Researcher: The target is a helix-turn-helix protein from Taibaiella chishuiensis: MDITYIREKIKLLRRTKGITQKEMGSRLYMDERSYAKIERGEKKSIDILLLTSIADKLNVDLETLLGKENTAAATQAANTTTTTTGNTDIHSLIEAHQALREEIQQLKDEIKTMISSHQEALRILRHSE

The starting antibody Fv, numbered sequentially along each chain, is: VH: EVQLQQSGAELVKAGASVKLSCPASGLTLAYFYVHWVKQRPEQGLEWIGRIFPRNGNTKFDPKFQGKATITADTSSNTAYLQLSSLTSEDTAVYYCARQNSGTLDYWGQGTTLTVSS VL: DIQMTQSSSSFSVSLGDRVTITCKATEDLFKDLAWYQQKPGSAPRLLISGASTLQTGVPSRFSGSGSGKDYTLSITSLQTEDVATYYCQQSLDVQLTFGGGTKLEIK

Computed backbone of the complex, before any changes:
């Protein structure tokens, strides 16, 4: 993953869509200066969740920021090698991971509800007056 | 072999609803955006929307907001398009397609919907 | 959203011709553009991704080019099976949009 490519792509997409750094910062709930540091490369790495948020606010898929040529090349290499397995889009893998995390959180919430219900039942039995 | 085998032709009365199916074989839909595309007779392609089946997230063209509902069932590996309050403008072929590397590389054969008075 | 325009709705062509189909976008696509072929009675078929990347199984007489807002699909030495409607599609935005289509007809 080429961080320089990603920063340049973000900058170009933002400018093409007529969005100022101030407005972009506002959309991401950060001040303009903090956002500008992202584009200038003052951080050696960018969090994947931040990249996903930036892609969302630019109305593009995450793979657009990561570089579709890399995924297209992998797709073509797989097809050339032979068998058919469809290529798995890196964006699809990231989305699948996020979906799994959401499902885990939902299950955690259901378990907490069940525990709370059990604890209330025990409280009632202890106060058998 | 990858296949999107769409349901067969539908003849439905105006005002009713219809639910079209897009079962997949040879791929796991949970890993791919599935798109729906409309084509009226002798007309071009219109994008309706997409779904990411694993989490159910959808996006729609504004003109189909309130008209179309897109769902998916990962356990049956099937995506669905529901159209409500049907009119003659809904008479068309409806395609499902898989997104891969930013493009639609596999398409179903299409389902023809005819809306009658 | 990004609008796509194919200026010619149809061409009358002869076998062996070189045909060029154009597509304009309202915004820079950064080459996130695809071309599809659709024959009567069939689903569209992806021909080209990324403005110029030819898909597996597509004959080498097809080629794509362009950048910014302007893109072209070229067919050299037109053959009978190339009689179809051709659509461009931008894949930059989440909301996909298609060009209106360009139909090739044999004279």
């Amino acid at each position: 993953m080429d961080i320089t490519y990603i920063r340049e792509k973000i900058k170009l997409l933002r400018r093409t869509k007529g969005i100022t750094q101030k407005e972009m910062g506002s959309r991401l709930y950060m001040d303009e200066r903090s956002y500008a540091k992202i584009e200038r490369g003052e951080k050696k790495s960018i969090d994947i969740l931040l990249l996903t948020s930036i892609a969302d606010k630019l109305n593009v898929d995450l793979e657009t920021l990561l570089g579709k040529e890399n995924t297209a090349a992998a797709t073509q290499a797989a097809n050339t090698t032979t068998t058919t397995t469809g290529n798995t889009d890196i964006h699809s893998l990231i989305e699948a991971h996020q979906a799994l995390r959401e499902e885990i959180q939902q299950l955690k919430d259901e378990i907490k509800t069940m525990i709370s219900s059990h604890q209330e039942a025990l409280r009632i039995l202890r106060h058998s007056e | 072999e990858v296949q999107l085998q769409q349901s067969g032709a539908e003849l439905v009365k105006a005002g009713a609803s219809v639910k079209l199916s897009c079962p997949a074989s040879g791929l796991t839909l949970a890993y791919f955006y599935v798109h729906w595309v409309k084509q009226r007779p002798e007309q071009g392609l219109e994008w309706i929307g997409r779904i990411f089946p694993r989490n159910g997230n959808t996006k729609f063209d504004p003109k189909f907001q309130g008209k179309a509902t897109i769902t998916a069932d990962t356990s049956s590996n099937t995506a669905y398009l529901q159209l409500s309050s049907l009119t003659s403008e809904d008479t068309a072929v409806y395609y499902c397609a898989r997104q891969n590397s930013g493009t639609l590389d596999y398409w179903g054969q299409g389902t023809t919907l005819t809306v009658s008075s | 959203d990004i609008q796509m325009t194919q200026s010619s709705s149809s061409f009358s062509v002869s076998l062996g011709d070189r045909v060029t189909i154009t597509c304009k976008a309202t915004e820079d696509l950064f080459k996130d553009l695809a071309w599809y072929q659709q024959k009567p009675g069939s689903a569209p078929r992806l021909l080209i991704s990324g403005a110029s990347t030819l898909q597996t199984g597509v004959p080498s007489r097809f080629s794509g080019s362009g950048s910014g807002k302007d893109y072209t699909l070229s067919i050299t030495s037109l053959q009978t099976e190339d009689v179809a409607t051709y659509y461009c599609q931008q894949s930059l935005d989440v909301q996909l949009t298609f060009g209106g289509g360009t139909k090739l007809e044999i004279k």

Modeller: Every structure and outcome here is a computed prediction, not a laboratory measurement.

Researcher: What happens with heavy-chain N100K in CDR-H3 and light-chain L92E in CDR-L3?

Modeller: Predicted binding is reduced. Light-chain L92 rests against target L13 and V60, while heavy-chain N100 only grazes target D89. The variant cannot be placed reliably, so its contacts are unknown. A carboxylate probably suits that hydrophobic patch poorly, but either mutation could be responsible.

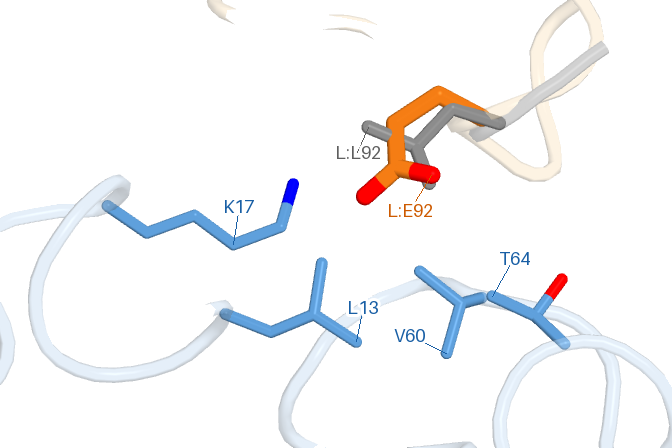
Light-chain L92E is shown with the old side chain gray, the new one orange, and target L13, K17, V60 and T64 blue. Here and below, any dashes link polar atoms that lie close in one sampled model; some don't hold up in repeat predictions, and the text doesn't count them.

Researcher: And light-chain T56V/L92F?

Modeller: It is a poorer predicted binder, with no dependable pose. Light-chain T56, in CDR-L2, has no consistent target contact, which casts suspicion on position 92. Phenylalanine stays hydrophobic but may be too bulky beside target L13 and V60, though the pairing leaves that unproven.

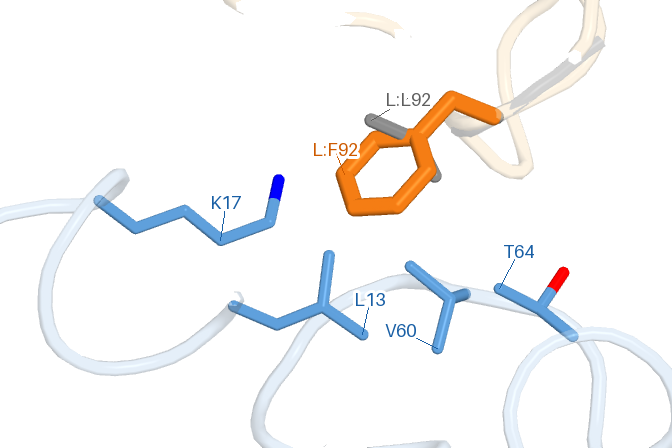
Light-chain L92F appears with target L13, K17, V60 and T64.

Researcher: What about heavy-chain R50K in CDR-H2 with light-chain V94F in CDR-L3?

Modeller: The predicted effect is negative. Heavy-chain R50 forms a salt bridge with target D61. Light-chain V94 lies against N59 and V60 in the same target loop, with a backbone-to-backbone hydrogen bond to N59. The new pose is uncertain. Lysine may lack arginine's reach, or the phenyl ring may push the backbones apart.

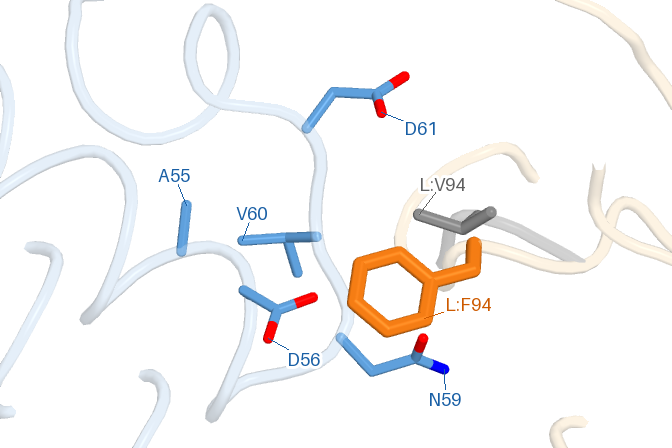
Light-chain V94F is drawn beside target N59, V60 and D61.

Researcher: How does heavy-chain F52K in CDR-H2 fare with light-chain F30D in CDR-L1?

Modeller: Predicted binding is reduced, so the starting design remains the baseline. Heavy-chain F52 contacts target S92 and E95, and light-chain F30 covers K9, L12 and L13 on a target helix. No reliable pose emerges. Replacing both rings with charged groups plausibly sacrifices packing, even with opposite charges nearby.

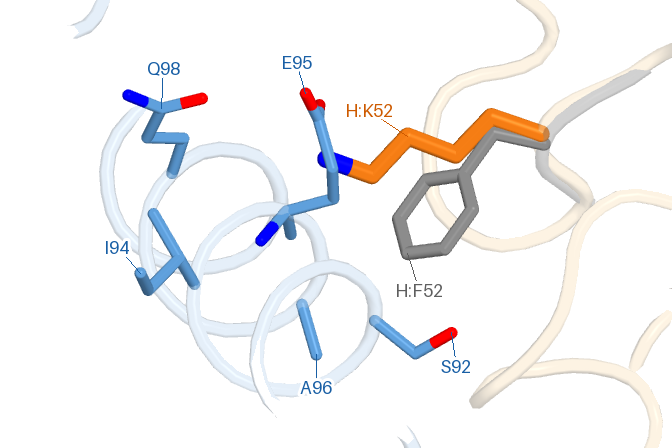
Heavy-chain F52K is shown near target S92, E95 and A96.

Researcher: What do heavy-chain N55I in CDR-H2 and light-chain D32Y in CDR-L1 do?

Modeller: They give a better predicted binder, which becomes the baseline. Heavy-chain N55 only brushes target E95 and E102, whereas isoleucine settles against target E95 and A96. Light-chain position 32 trades a salt bridge with target K68 for packing against target T64 and a hydrogen bond to its backbone.

The pose also shifts, so that heavy-chain N57 hydrogen-bonds to target E95 and heavy-chain K59 forms a salt bridge with target D56. Added nonpolar surface may improve the fit, but neither mutation can take the credit alone.

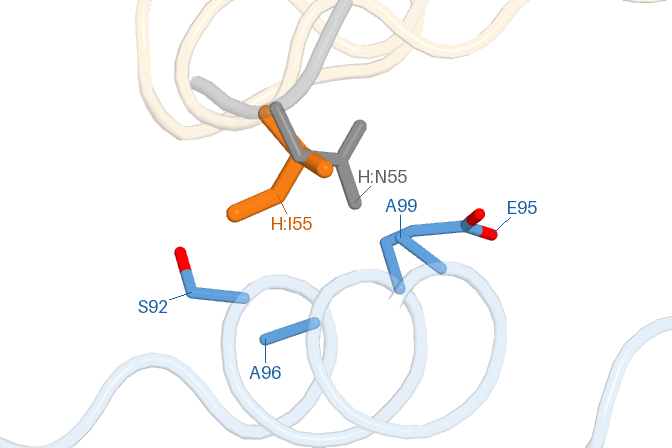
Heavy-chain N55I appears with target S92, E95, A96 and A99.

Researcher: From there, what about heavy-chain F52Y with light-chain V94F?

Modeller: The predicted effect is strongly negative. In the baseline, heavy-chain F52 sits against target H91, S92 and E95, and light-chain V94 still holds target N59 and V60. The variant has no trustworthy pose. V94F also features in an earlier loss, suggesting crowding at that loop, although it is not isolated in either case.

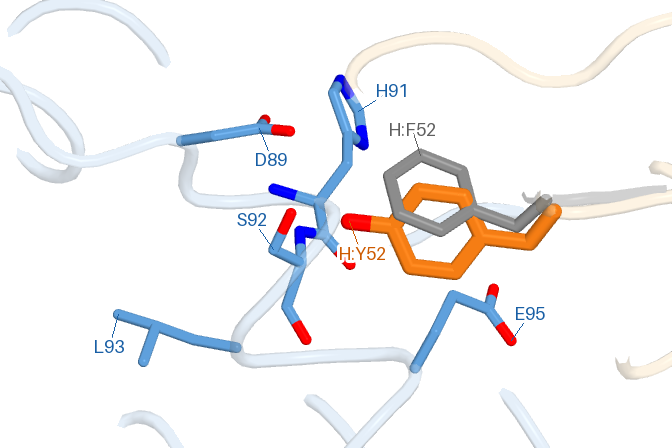
Heavy-chain F52Y is drawn with target D89, H91, S92 and E95.

Researcher: And heavy-chain Y31M alone, in CDR-H1?

Modeller: Predicted binding is essentially unchanged, and the baseline stays. Tyrosine leans on target D89, while methionine finds no lasting partner. Heavy-chain R50 gains a salt bridge with target E95, so either the tyrosine contact matters little or the gain offsets it.

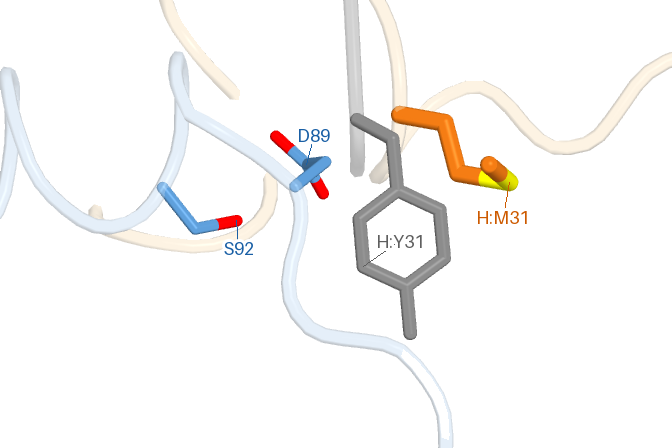
Heavy-chain Y31M is shown beside target D89 and S92.

Researcher: What comes of heavy-chain F52L with light-chain Y32V?

Modeller: That is a much poorer predicted binder. It removes the heavy-chain ring lying against target H91, S92 and E95, along with the light-chain tyrosine that engages target T64. Smaller aliphatic groups may leave gaps, but without a credible pose the cause remains open.

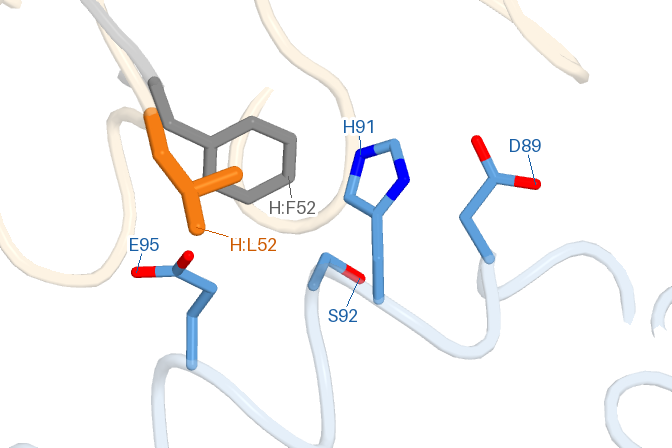
Heavy-chain F52L appears with target D89, H91, S92 and E95.

Researcher: How about light-chain F30K by itself?

Modeller: Predicted binding is sharply reduced. The phenylalanine covers target L12 and L13, and with lysine the complex has no well-defined arrangement. Here the loss belongs to one mutation, and the likely reason is that these leucines need a nonpolar partner.

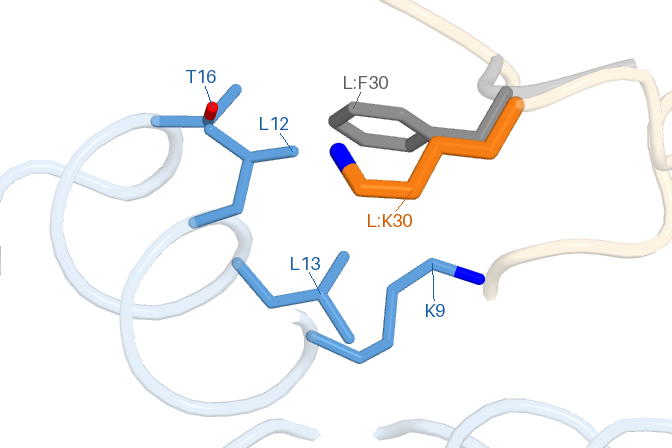
Light-chain F30K is drawn with target K9, L12, L13 and T16.

Researcher: What about heavy-chain I55V with light-chain Y32N?

Modeller: The predicted effect is roughly neutral, and neither is kept. Heavy-chain V55 skims target A96 and A99 in place of isoleucine's firmer contact with E95 and A96. Light-chain N32 grazes target K9 and T64 without tyrosine's hydrogen bond. Heavy-chain K59 also loses its salt bridge with target D56. These thinner contacts do not explain why the prediction holds.

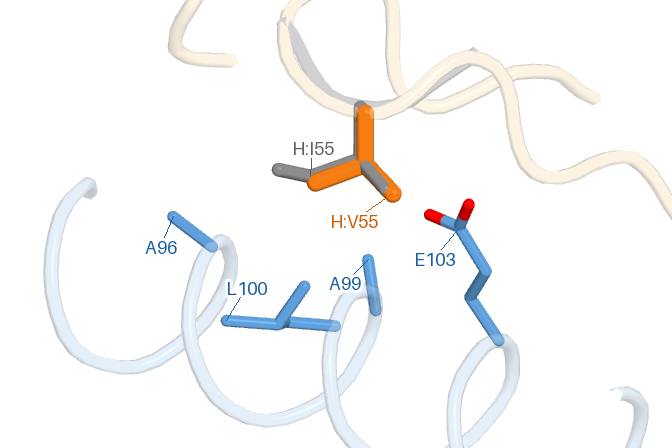
Heavy-chain I55V is shown near target A96, A99, L100 and E103.

Researcher: And heavy-chain Y31Q/Y33W, both in CDR-H1?

Modeller: Predicted binding is about the same, leaving the baseline in place. Heavy-chain Y31 contacts target D89, and heavy-chain Y33 both touches and hydrogen-bonds to target E95. Neither replacement keeps a stable contact, and the pose shifts. These tyrosines seem dispensable, perhaps because the binder can resettle.

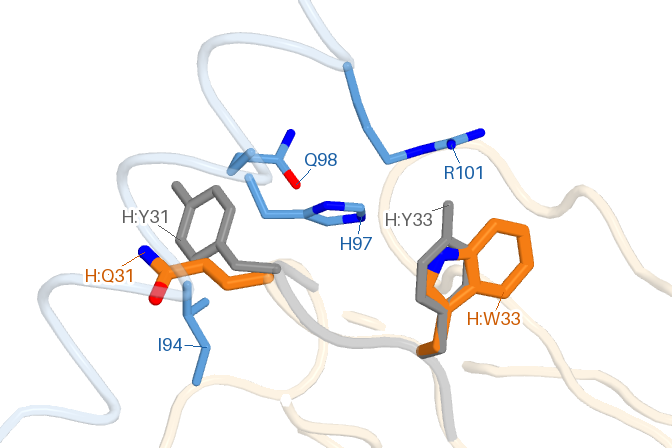
Heavy-chain Y31Q/Y33W appears with target I94, H97, Q98 and R101.

Researcher: What does light-chain F30L do?

Modeller: Predicted binding is greatly improved, and this becomes the baseline. Leucine meets target L12 and L13, just as phenylalanine does. Light-chain D28 gains contact with target T16, while light-chain Y32 loses its hydrogen bond to the target T64 backbone and light-chain L92 loosens from target L13 and V60.

Those changes do not account for so large a gain. Taken with F30K, the result suggests that the site needs hydrophobicity, and that a compact branched side chain fits the helix better than a flat ring.

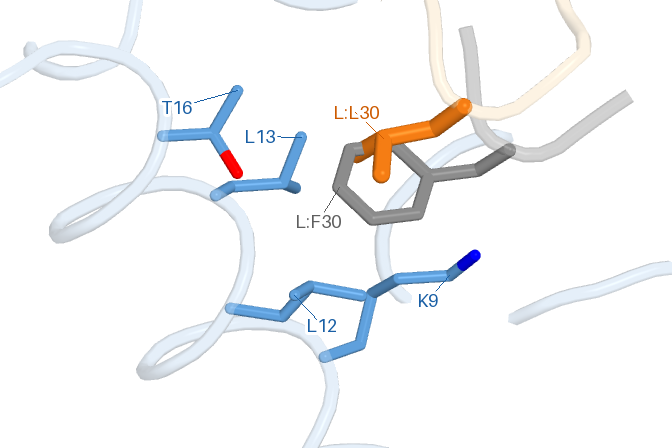
Light-chain F30L is shown with target K9, L12, L13 and T16.

Researcher: How does heavy-chain Y31L fare with light-chain L92N?

Modeller: It is a far poorer predicted binder, with no reliable pose. Both original residues make only light contact: heavy-chain Y31 with target N87, D89 and S92, and light-chain L92 with target L13, N59, V60 and T64. Since heavy-chain position 31 tolerates other replacements, a polar asparagine beside the hydrophobic patch is the likelier cause, though this is an inference.

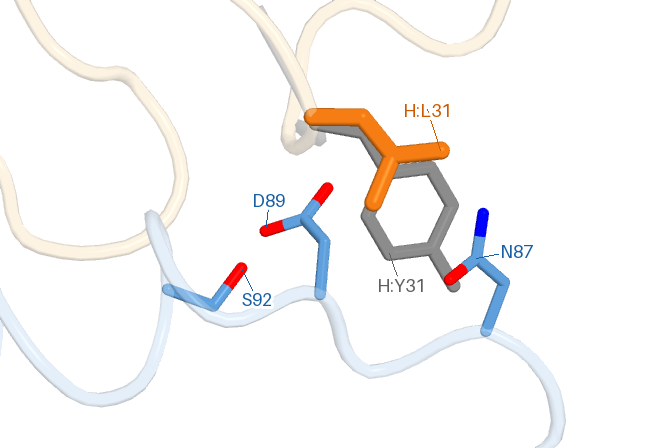
Heavy-chain Y31L is drawn near target N87, D89 and S92.

Researcher: What about heavy-chain F52Y/S101N, spanning CDR-H2 and CDR-H3?

Modeller: The predicted effect is about neutral, so the baseline stands. Tyrosine preserves the ring's contacts with target H91, S92 and E95 and adds a hydrogen bond to target D89. Heavy-chain R54 gains a salt bridge with D89 too, and heavy-chain I55 reaches target S92. However, S101N gives up a hydrogen bond to target E63 for a faint touch on target K68. Gains and losses may cancel. Tolerance of tyrosine here also points toward light-chain V94F as the trouble in their earlier pairing.

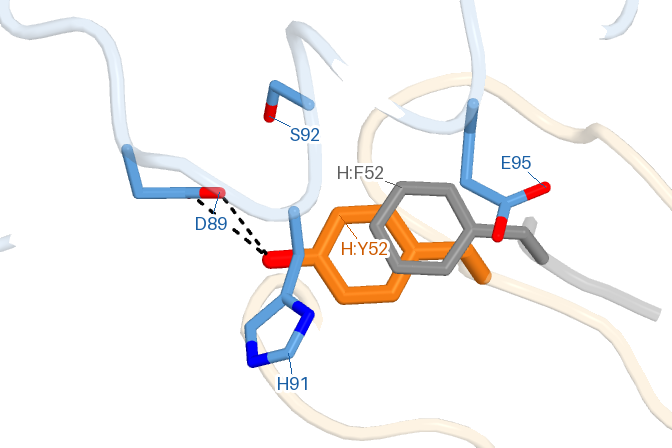
Heavy-chain F52Y appears beside target D89, H91, S92 and E95.

Researcher: And heavy-chain Y31R with light-chain L96A in CDR-L3?

Modeller: The predicted effect is positive, and both join the baseline. Arginine drops tyrosine's glancing contacts with target N87, D89 and S92, and light-chain position 96 has no persistent target contact before or after. Heavy-chain I55 gains packing against target A99, while heavy-chain F52 leaves target H91 and heavy-chain N57 loses its hydrogen bond and packing with target E95.

The contacts offer no clear explanation. Altered loop seating or longer-range attraction to the acidic target surface is possible, and the two mutations cannot be separated.

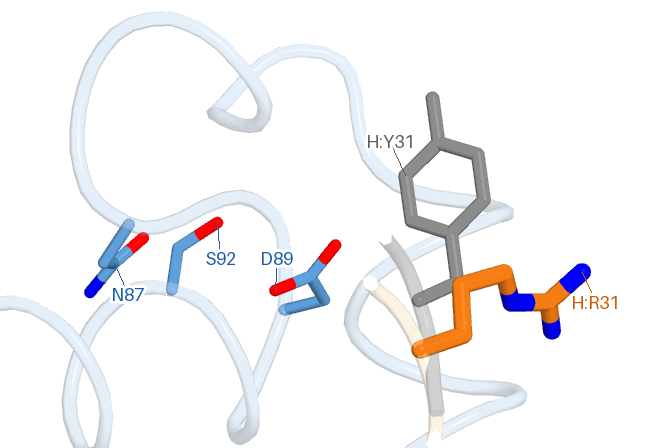
Heavy-chain Y31R is shown with target N87, D89 and S92.

Researcher: What happens with heavy-chain N57K in CDR-H2?

Modeller: Predicted binding is effectively unchanged, and the mutation is not carried forward. Asparagine rests against target E102, whereas lysine forms a salt bridge with target E95. Heavy-chain R31 also picks up contact with target N87. The new charge pair may only just repay the cost of shedding water.

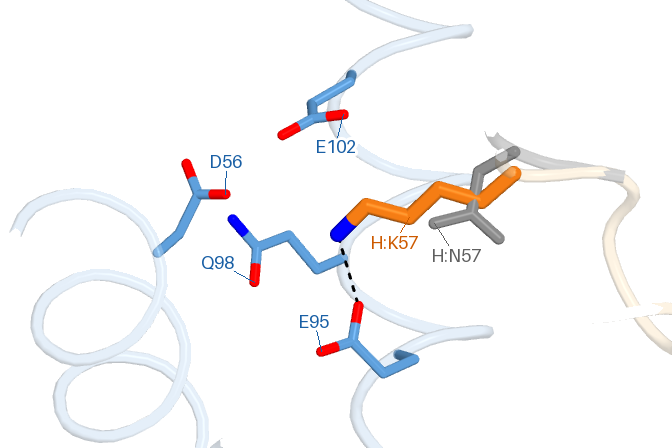
Heavy-chain N57K is drawn with target D56, E95, Q98 and E102.

Researcher: Which design comes out best overall?

Modeller: The one with heavy-chain Y31R/N55I and light-chain F30L/D32Y/L96A. It is a far better predicted binder than the start, with a confidently modelled interface. Its sequence is: VH: EVQLQQSGAELVKAGASVKLSCPASGLTLARFYVHWVKQRPEQGLEWIGRIFPRIGNTKFDPKFQGKATITADTSSNTAYLQLSSLTSEDTAVYYCARQNSGTLDYWGQGTTLTVSS VL: DIQMTQSSSSFSVSLGDRVTITCKATEDLLKYLAWYQQKPGSAPRLLISGASTLQTGVPSRFSGSGSGKDYTLSITSLQTEDVATYYCQQSLDVQATFGGGTKLEIK

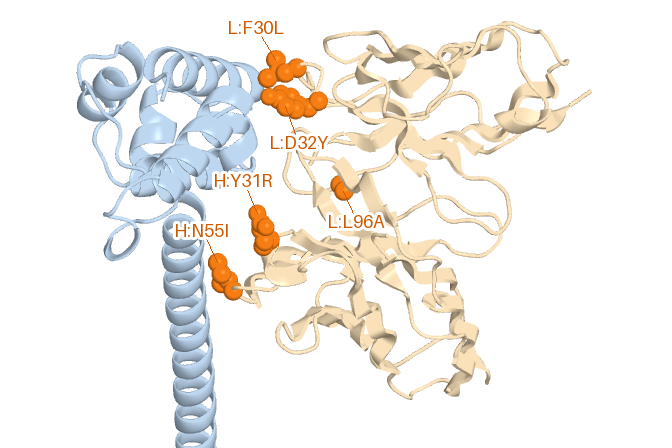
The whole final complex shows the target in pale blue, the binder in pale orange and the side chains that differ from the start as orange spheres.

Researcher: So what does this target want from a binder?

Modeller: The predictions most clearly favor a compact hydrophobic residue at light-chain position 30, against target L12: leucine beats phenylalanine, and lysine does badly. Nearby, light-chain D28 meets target T16, light-chain D93 pairs with target K17, and light-chain Y32 engages target K9 and T64.

They also favor preserving the hold on the target loop from N59 to D61. Light-chain V94 supplies close packing and a backbone hydrogen bond. Light-chain Q95 and heavy-chain K59 hydrogen-bond to target N59, while heavy-chain R50 and Q99 give target D61 a salt bridge and a hydrogen bond. Around target E95 and A99, the preference appears to be an aromatic ring at heavy-chain 52 and a branched hydrophobic residue at heavy-chain 55. Heavy-chain 31, 33 and 57 are more forgiving.

The predictions argue against charge at light-chain 30 and, less firmly because the evidence comes from paired mutations, against bulk at light-chain 94, replacing light-chain L92, or removing the ring at heavy-chain 52.